# Fitting a helical minibinder to a glutaredoxin domain

The site posed a problem of mixed chemistry. Aliphatic side chains from the target's strands and helices lay between an N-terminal loop bearing threonines and a C-terminal stretch bearing lysines. A binder had to cover the nonpolar surface while finding partners for the hydroxyl, backbone and charged groups that it took away from water.

The target was a glutaredoxin domain-containing protein from Phaeovulum sp., or possibly one domain of it: MATTKIDIYTRPGCGYCVAAKRLLVQHNLPFKEYDLSIPEHADALHQRAPQARTVPQIFVGALHIGGFDNLNQKLSGRQDKPQ

The starting design was a minibinder of 94 residues: QHFLLRAFEAVRSFDPESQEREIDILRRMFRRARERLSDPSLRRRIDQYLEALRELREELREGRGSASALRIILSLASEDFSPEELREIEAAVQ

Structure prediction before any mutation:
């Protein structure tokens, strides 16, 4: 089943990771979750975003969205959402 | 005003045909710019957006696309490209 490729890199016990996944579900955006306790996933994240130091880290295809705040900002649009 | 603003309007319309049309316009624009611009960094970034837009266009064609996915891509582009780079991209399609 083809879908827009959203990847989210997470750790266990991460509150912002839970919030990001909920936001993606809210917007009907299917995603694949990559748990960073698995070394291959940590290696993949490092290759894709060598400067990233926090979780979650979220991508659309090759495009790096960032973390929860970045995802939330992009889904809110530019027209209205003060922070 | 830059060309991304028209695409943001299509997102707000919730009209799949308008969104497909704007994606097609963006892809042509980026493809033309990719052909005319020589900066390797700019070309590489354009290629990433072309691939993301291609995947989204395919999903819309198959009835599975999301206005939210388009919104994310547009928001990223508006941050990723400087105002001067946006003007260069737009100018390349003349």
């Amino acid at each position: 089943m083809a879908t827009t490729k959203i990847d989210i890199y997470t750790r266990p016990g991460c509150g912002y990771c839970v919030a990001a996944k909920r936001l993606l579900v809210q917007h009907n955006l299917p995603f694949k979750e990559y748990d960073l306790s698995i070394p291959e996933h940590a290696d993949a994240l490092h290759q894709r975003a060598p400067q990233a130091r926090t979780v979650p880290q979220i991508f659309v295809g090759a495009l790096h969205i960032g973390g929860f705040d970045n995802l939330n900002q992009k889904l809110s649009g530019r027209q209205d959402k003060p922070q | 005003q830059h060309f991304l603003l028209r695409a943001f309007e299509a997102v707000r319309s919730f009209d799949p045909e308008s969104q497909e049309r704007e994606i097609d316009i963006l892809r042509r624009m980026f493809r033309r710019a990719r052909e005319r611009l020589s900066d390797p960094s700019l070309r590489r970034r354009i290629d990433q957006y072309l691939e993301a837009l291609r995947e989204l266009r395919e999903e819309l064609r198959e009835g599975r696309g999301s206005a939210s996915a388009l919104r994310i891509i547009l928001s990223l582009a508006s941050e990723d490209f400087s105002p001067e780079e946006l003007r260069e991209i737009e100018a390349a399609v003349q």

Every structure and outcome described here was computed, and no affinity measurement supports them.

In the starting model, the binder's Y49 and A52 (helix 3) and I72, I73 and L76 (helix 4) covered a patch formed by the target's V60, L63, I65 and L75. On one flank, binder E59 and R64 hydrogen-bonded to the target's N-terminal loop, and binder S68 to target H27. On the other, binder R71, S75 and E79 met target K74. Each mutant was made from the running best, initially the starting design, and compared with it. All changes were in the binder.

## 1. P83->N

P83->N, in helix 5, was predicted to be neutral. Neither proline nor asparagine kept up a contact with the target, so exchanging a rigid ring for a polar amide had little to act on. The starting design remained the running best.

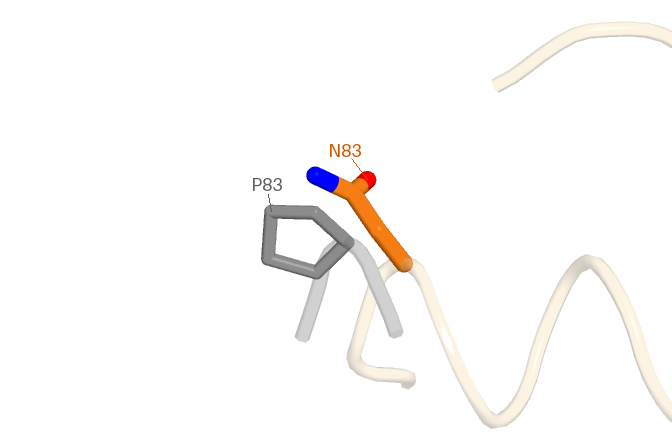
P83->N, with no target residue near enough to draw; in the close-ups the old side chain is gray, the new one orange and target residues blue. Throughout, dashed lines are the polar contacts of just the one model drawn; the text counts only contacts that most of the models share.

## 2. Q1->P

Q1->P, at the binder's N-terminus, scored level with the running best. Neither residue engaged the target consistently in these models, which probably explains the indifference. The change was not kept.

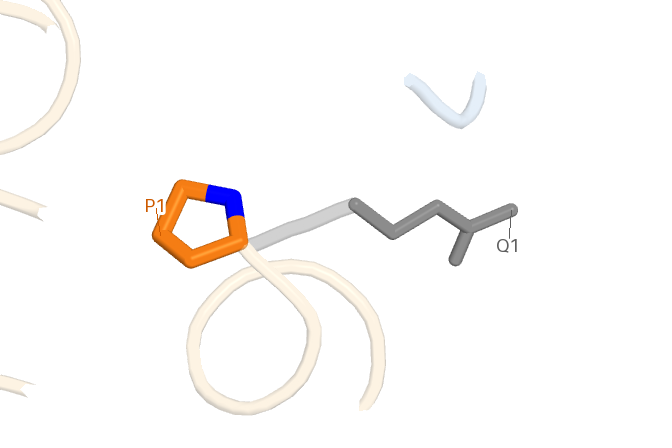
Q1->P, with the old binder superposed on the new pose and no target residue near enough to draw.

## 3. R71->S and L76->E

The helix 4 pair R71->S and L76->E was computed to be strongly unfavorable and was discarded. R71 had lain along target K74 and L75, whereas serine offered only a hydrogen bond to the K74 backbone. L76 had touched target L63, I65 and K74. Glutamate kept the latter two and formed a salt bridge with K74, but lost L63.

The new polar bonds did not compensate, nor did added contacts from binder I72 to target V60 and K74. Lost nonpolar coverage and the cost of desolvating a carboxylate beside I65 are both plausible causes, though the two changes were not separated.

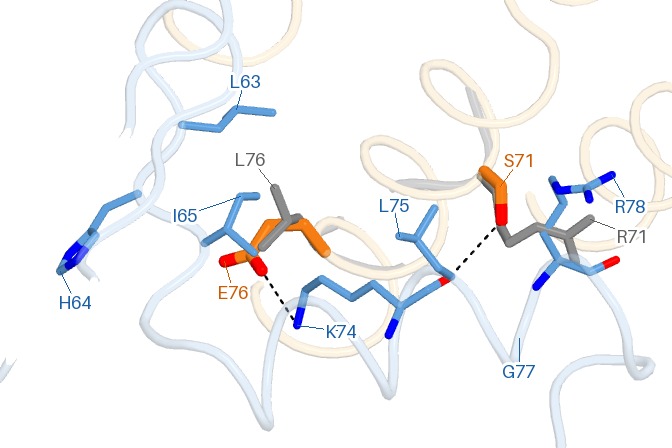
R71->S and L76->E beside target L63, I65, K74 and L75.

## 4. R71->N and S75->I

Together, R71->N and S75->I in helix 4 scored far below the running best. Both original residues had touched target K74, and R71 had also reached L75. The mutant could not be placed reliably on the target, so its contacts were unknown. Asparagine, like serine before it, lacks arginine's long aliphatic stem, but a branched isoleucine might equally have crowded K74. Neither change was retained.

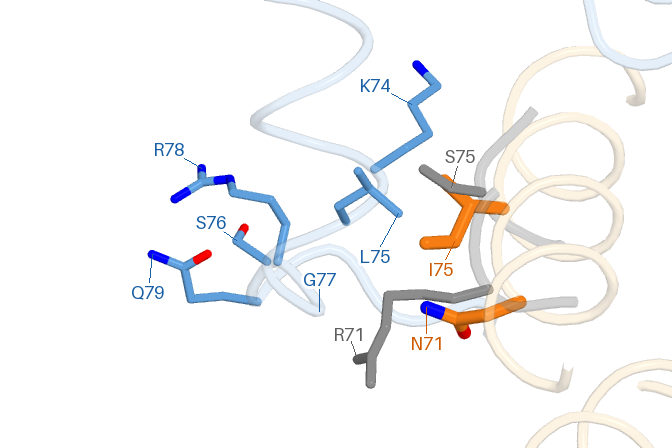
R71->N and S75->I near target K74, L75 and G77.

## 5. L56->M

L56->M, in helix 3, was expected to reduce affinity and was dropped. Both side chains merely grazed target T4, and the losses appeared elsewhere: binder S68 no longer rested against target H27, and binder R71 left target K74 and L75. Methionine may have altered how the binder's helices sat together, but the local contacts did not explain the result.

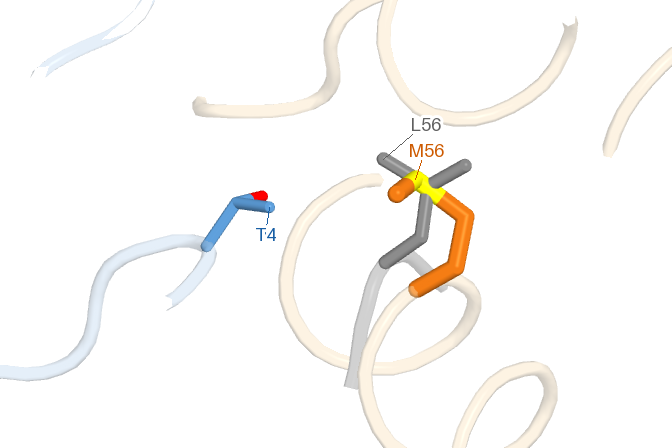
L56->M beside target T4.

## 6. Y49->L and R64->L

Combining Y49->L in helix 3 with R64->L in the following loop was predicted to be highly deleterious. Y49 had covered target L63, and R64 had hydrogen-bonded to the backbone of target A2. Leucine offers less surface than an aromatic ring and has no side-chain donor, so either contact could have suffered. The mutant's binding mode was too uncertain to say which, and the running best stood.

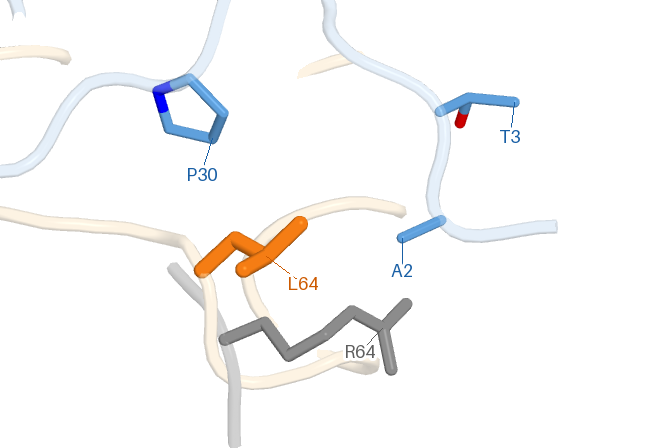
R64->L near target A2, T3 and P30.

## 7. E79->Q

E79->Q, in helix 4, was computed to be very unfavorable. The glutamate had formed a salt bridge with target K74, and with glutamine no dependable complex emerged. Because the amide preserves nearly all of glutamate's size and shape while removing its charge, this single change suggested that the ion pair helped hold the binder in place. E79 was retained.

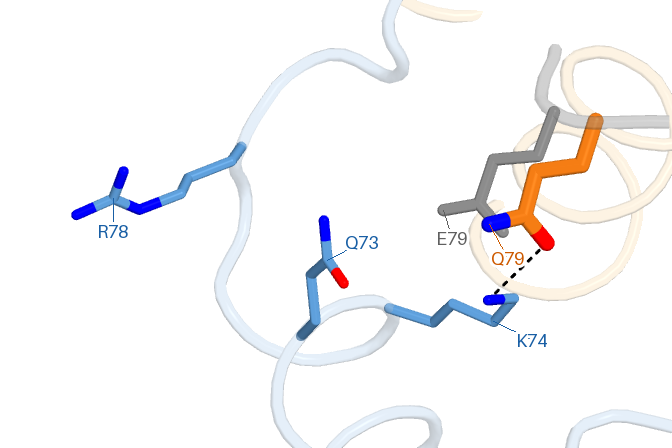
E79->Q near target Q73, K74 and R78.

## 8. A52->F and E79->H

The mutant carrying A52->F in helix 3 and E79->H in helix 4 scored well below the running best and was set aside. A52 had fitted against target L63, where a phenyl ring might have lacked room, and histidine could not supply a negative charge to target K74. The model left the binder's position unresolved. Since removing that charge had already been costly alone, little could be learned about phenylalanine.

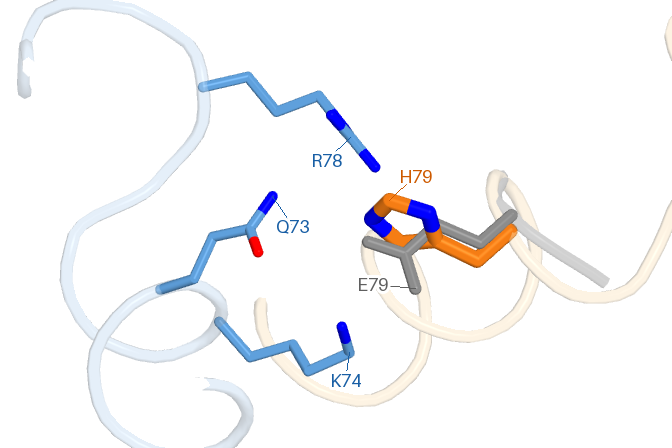
E79->H, superposed on the earlier design's pose, near target Q73, K74 and R78.

## 9. I73->T and E79->D

I73->T with E79->D, both in helix 4, was expected to reduce affinity sharply, and neither was adopted. I73 had covered target V60 and L63, and threonine is smaller and more polar. Aspartate preserved the charge that had paired with target K74 but shortened its reach by a methylene. No trustworthy arrangement was obtained, so poorer nonpolar coverage and an overstretched salt bridge both remained possible explanations.

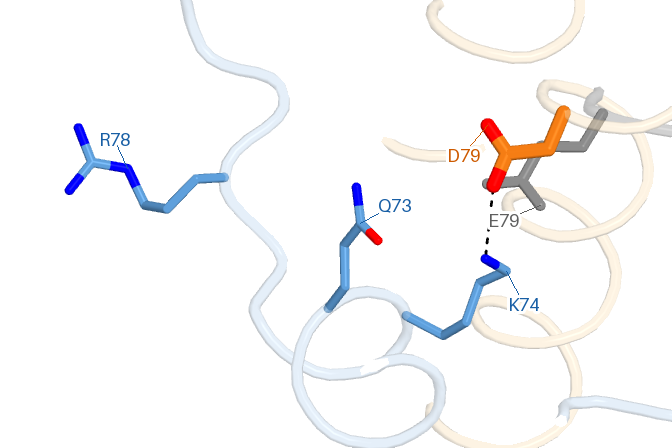
E79->D near target Q73, K74 and R78.

## 10. E59->S and S66->D

E59->S in helix 3, paired with S66->D in the adjoining loop, was predicted to be deleterious. E59 had hydrogen-bonded to both the side chain and backbone of target T4, while serine only touched T3. Aspartate at 66 settled against target L29, which S66 had just brushed, along with H27. Binder R64 gained a hydrogen bond to target T3, and binder I72 reached target V60. These gains seemingly did not offset the lost bonds to T4, although an acid beside a leucine may have carried its own cost. The pair was not kept.

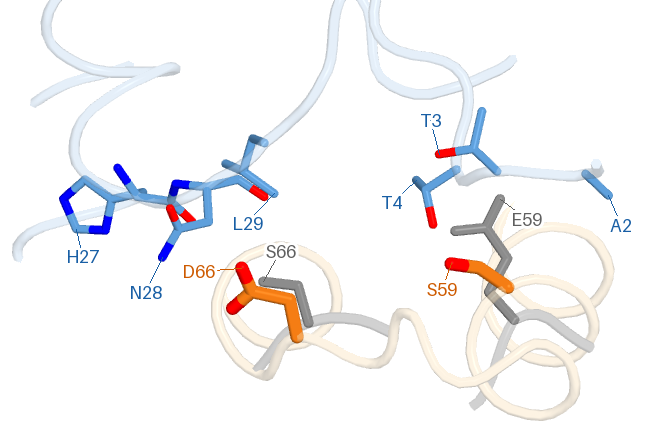
E59->S and S66->D near target T3, T4, H27 and L29.

## 11. E59->D

E59->D, in helix 3, was expected to enhance affinity greatly. Glutamate had touched target T3 and T4 but hydrogen-bonded only to T4. Aspartate lay against A2 and T3 and bonded to the backbones and hydroxyls of both threonines. Its neighbors joined in: binder E58 contacted T3, and binder R64 bonded to T3 and the backbone of target M1.

A carboxylate is well suited to a run of backbone amides and threonine hydroxyls, all of which can donate hydrogen bonds. The shorter, less flexible side chain probably presented it at a better distance and let the loop lie closer. This mutant became the running best.

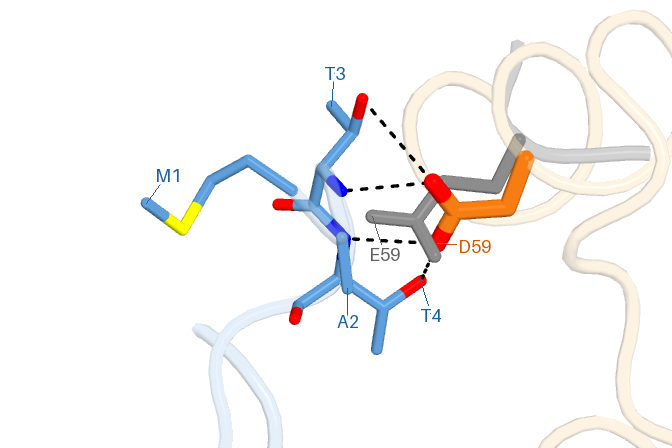
E59->D with target M1, A2, T3 and T4.

## 12. E55->R

E55->R, a turn earlier in helix 3, was computed to be markedly unfavorable. Arginine kept glutamate's contact with target T3 and added a hydrogen bond to it through the binder's backbone. However, the binder shifted, breaking the bonds from its L56 backbone to target T4 and from its R64 to T3. A long cation near target K5 and binder R64 may have unsettled the network around the threonines. The running best was unchanged.

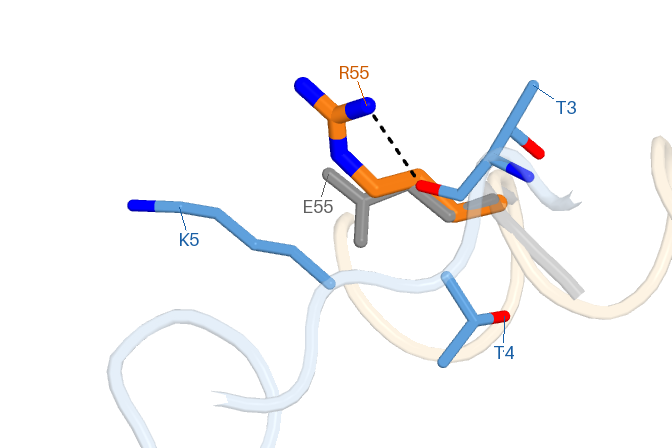
E55->R beside target T3, T4 and K5.

## 13. Q48->R

Q48->R, in helix 3, was predicted to be neutral. Arginine rested on target A62 as glutamine had, and contacts from binder A52 and I73 to target L63 reappeared without evident benefit. Both side chains can presumably lay their methylenes on the alanine while leaving a polar tip in water. The change was not carried forward.

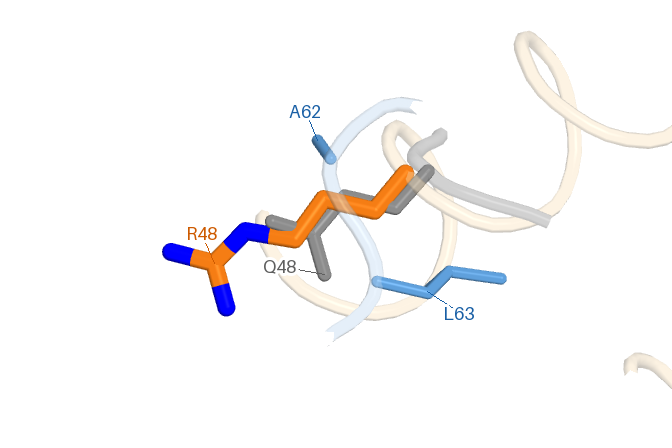
Q48->R beside target A62 and L63.

## 14. Q48->F

Q48->F, at the same position, scored far below the running best. Glutamine had touched target A62, but the phenylalanine mutant took up no well-defined position on the target. Given the tolerance for arginine, size alone was an unlikely cause, and this spot more probably needed flexibility or a polar end. Q48 stayed.

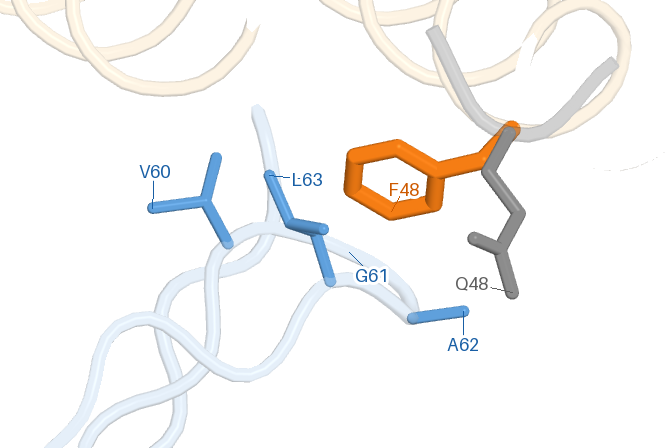
Q48->F near target V60, G61, A62 and L63.

## 15. S68->I and I72->K

The helix 4 changes S68->I and I72->K were jointly predicted to be severely deleterious and were rejected. S68 had hydrogen-bonded to target H27 and touched L29, while I72 had covered target I65 and L75. The pair removed a hydroxyl from a polar partner and brought a charge to a nonpolar patch. Either mismatch could have been responsible, and the modelled complex was too doubtful to distinguish them.

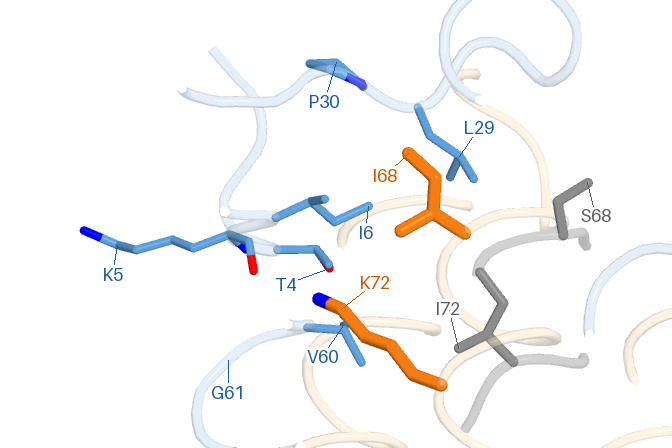
S68->I and I72->K, superposed on the earlier design's pose, near target I6, L29, P30 and V60.

## 16. L76->F and E79->L

L76->F with E79->L, both in helix 4, was expected to reduce affinity substantially. L76 had fitted among target L63, I65 and K74, and E79 had paired with that lysine. The mutant yielded no credible binding geometry and was not pursued. Loss of the carboxylate could account for this by itself, leaving open whether an aromatic ring would fit at 76.

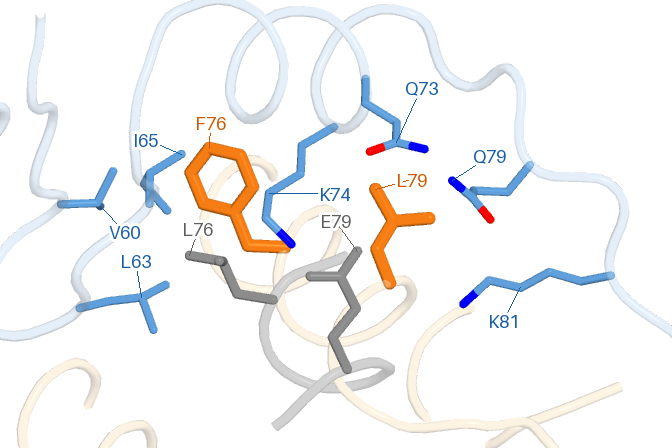
L76->F and E79->L near target L63, I65 and K74.

## 17. E55->D and P83->N

E55->D in helix 3, together with P83->N in helix 5, was computed to be favorable. Aspartate kept glutamate's contact with target T3, and asparagine came just within reach of target K81, where proline had made no lasting contact. P83->N had been neutral in the starting design, which points tentatively to the shorter acid, but E55->D was never examined alone and the contacts barely differed. Both changes joined E59->D in the new running best.

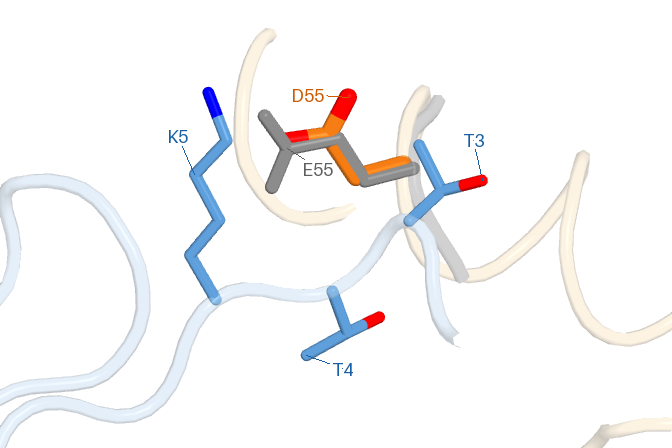
E55->D beside target T3, T4 and K5.

## 18. R64->M and S75->G

R64->M in the loop and S75->G in helix 4 together scored about the same as the running best. Methionine still lay against target M1 and A2 but gave up arginine's hydrogen bonds to the M1 backbone and T3. Glycine only skimmed target K74 and Q79, where serine had rested against K74, and binder I72 gained contact with that lysine. The arginine's bonds therefore seemed dispensable with D59 present, unless the two changes offset each other. Neither was kept.

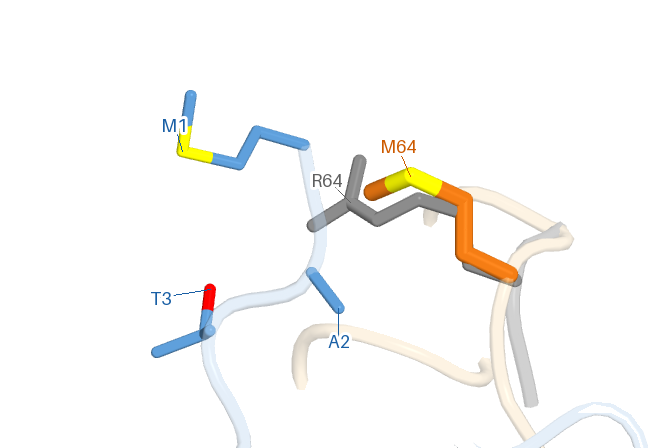
R64->M beside target M1, A2 and T3.

## 19. D59->Q and I72->A

D59->Q in helix 3 with I72->A in helix 4 was predicted to be strongly deleterious. Glutamine lengthened and neutralized the side chain that had bonded to target T3 and T4, while alanine removed most of the bulk covering target I65 and L75. The binder could no longer be located with confidence. With both regions altered, neither change could be singled out, and both were discarded.

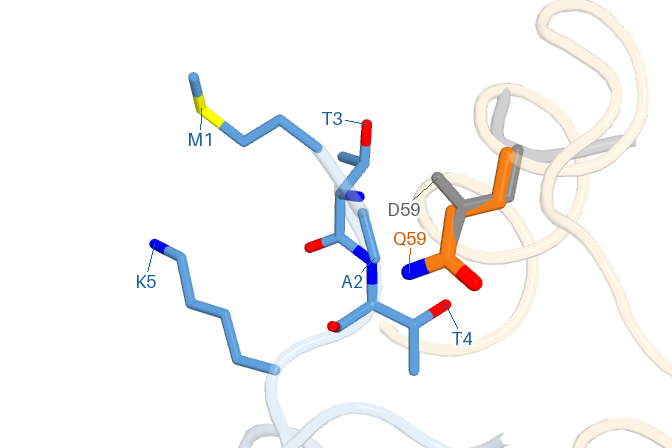
D59->Q, superposed on the earlier design's pose, near target A2, T3 and T4.

## The final design

The best design overall was mutant 17, carrying E55->D, E59->D and P83->N: QHFLLRAFEAVRSFDPESQEREIDILRRMFRRARERLSDPSLRRRIDQYLEALRDLREDLREGRGSASALRIILSLASEDFSNEELREIEAAVQ

It scored far above the starting design, and its interface was predicted with confidence. Besides the contacts already described, the binder backbone at S78 and F81 hydrogen-bonded to target K81, and binder Q1 touched target P82 and Q83.

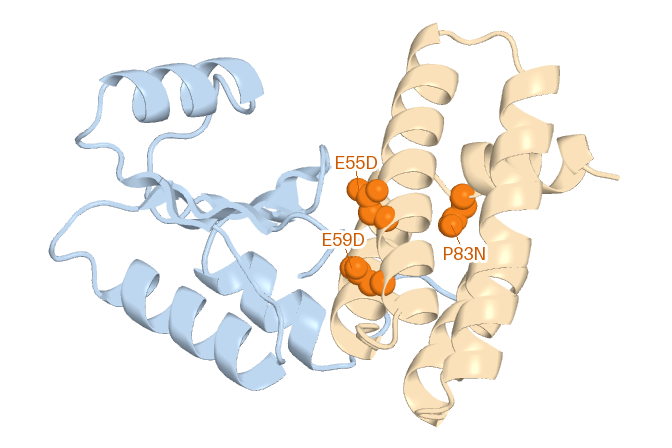
The final complex, with the target pale blue, the binder pale orange and side chains that differ from the start as orange spheres.

## What the target wanted from a binder

The predictions favored a carboxylate on each flank of a nonpolar center. At binder position 59 they preferred aspartate, bonded to target T3 and T4. At 79 they preferred glutamate, paired with target K74, and even the closely similar glutamine was costly. Both preferences rested on single changes.

Between these anchors, the favored designs kept Y49, A52, I72, I73 and L76 over the target's V60, L63, I65 and L75, bordered by the long side chain of R71 and the hydroxyl of S68. Mutants that shrank these residues or reversed their polarity fared poorly, although all were double changes. Position 55 suited an acid, possibly a short one, and position 48 a flexible polar residue. Positions 1 and 83 appeared tolerant, as did 64 and 75 when changed together to methionine and glycine.

The models argued against neutralizing E79, bringing charge onto the nonpolar patch, and placing arginine at 55, phenylalanine at 48 or methionine at 56. A new hydrogen bond or salt bridge did not ensure a predicted gain when existing contacts were lost along with it.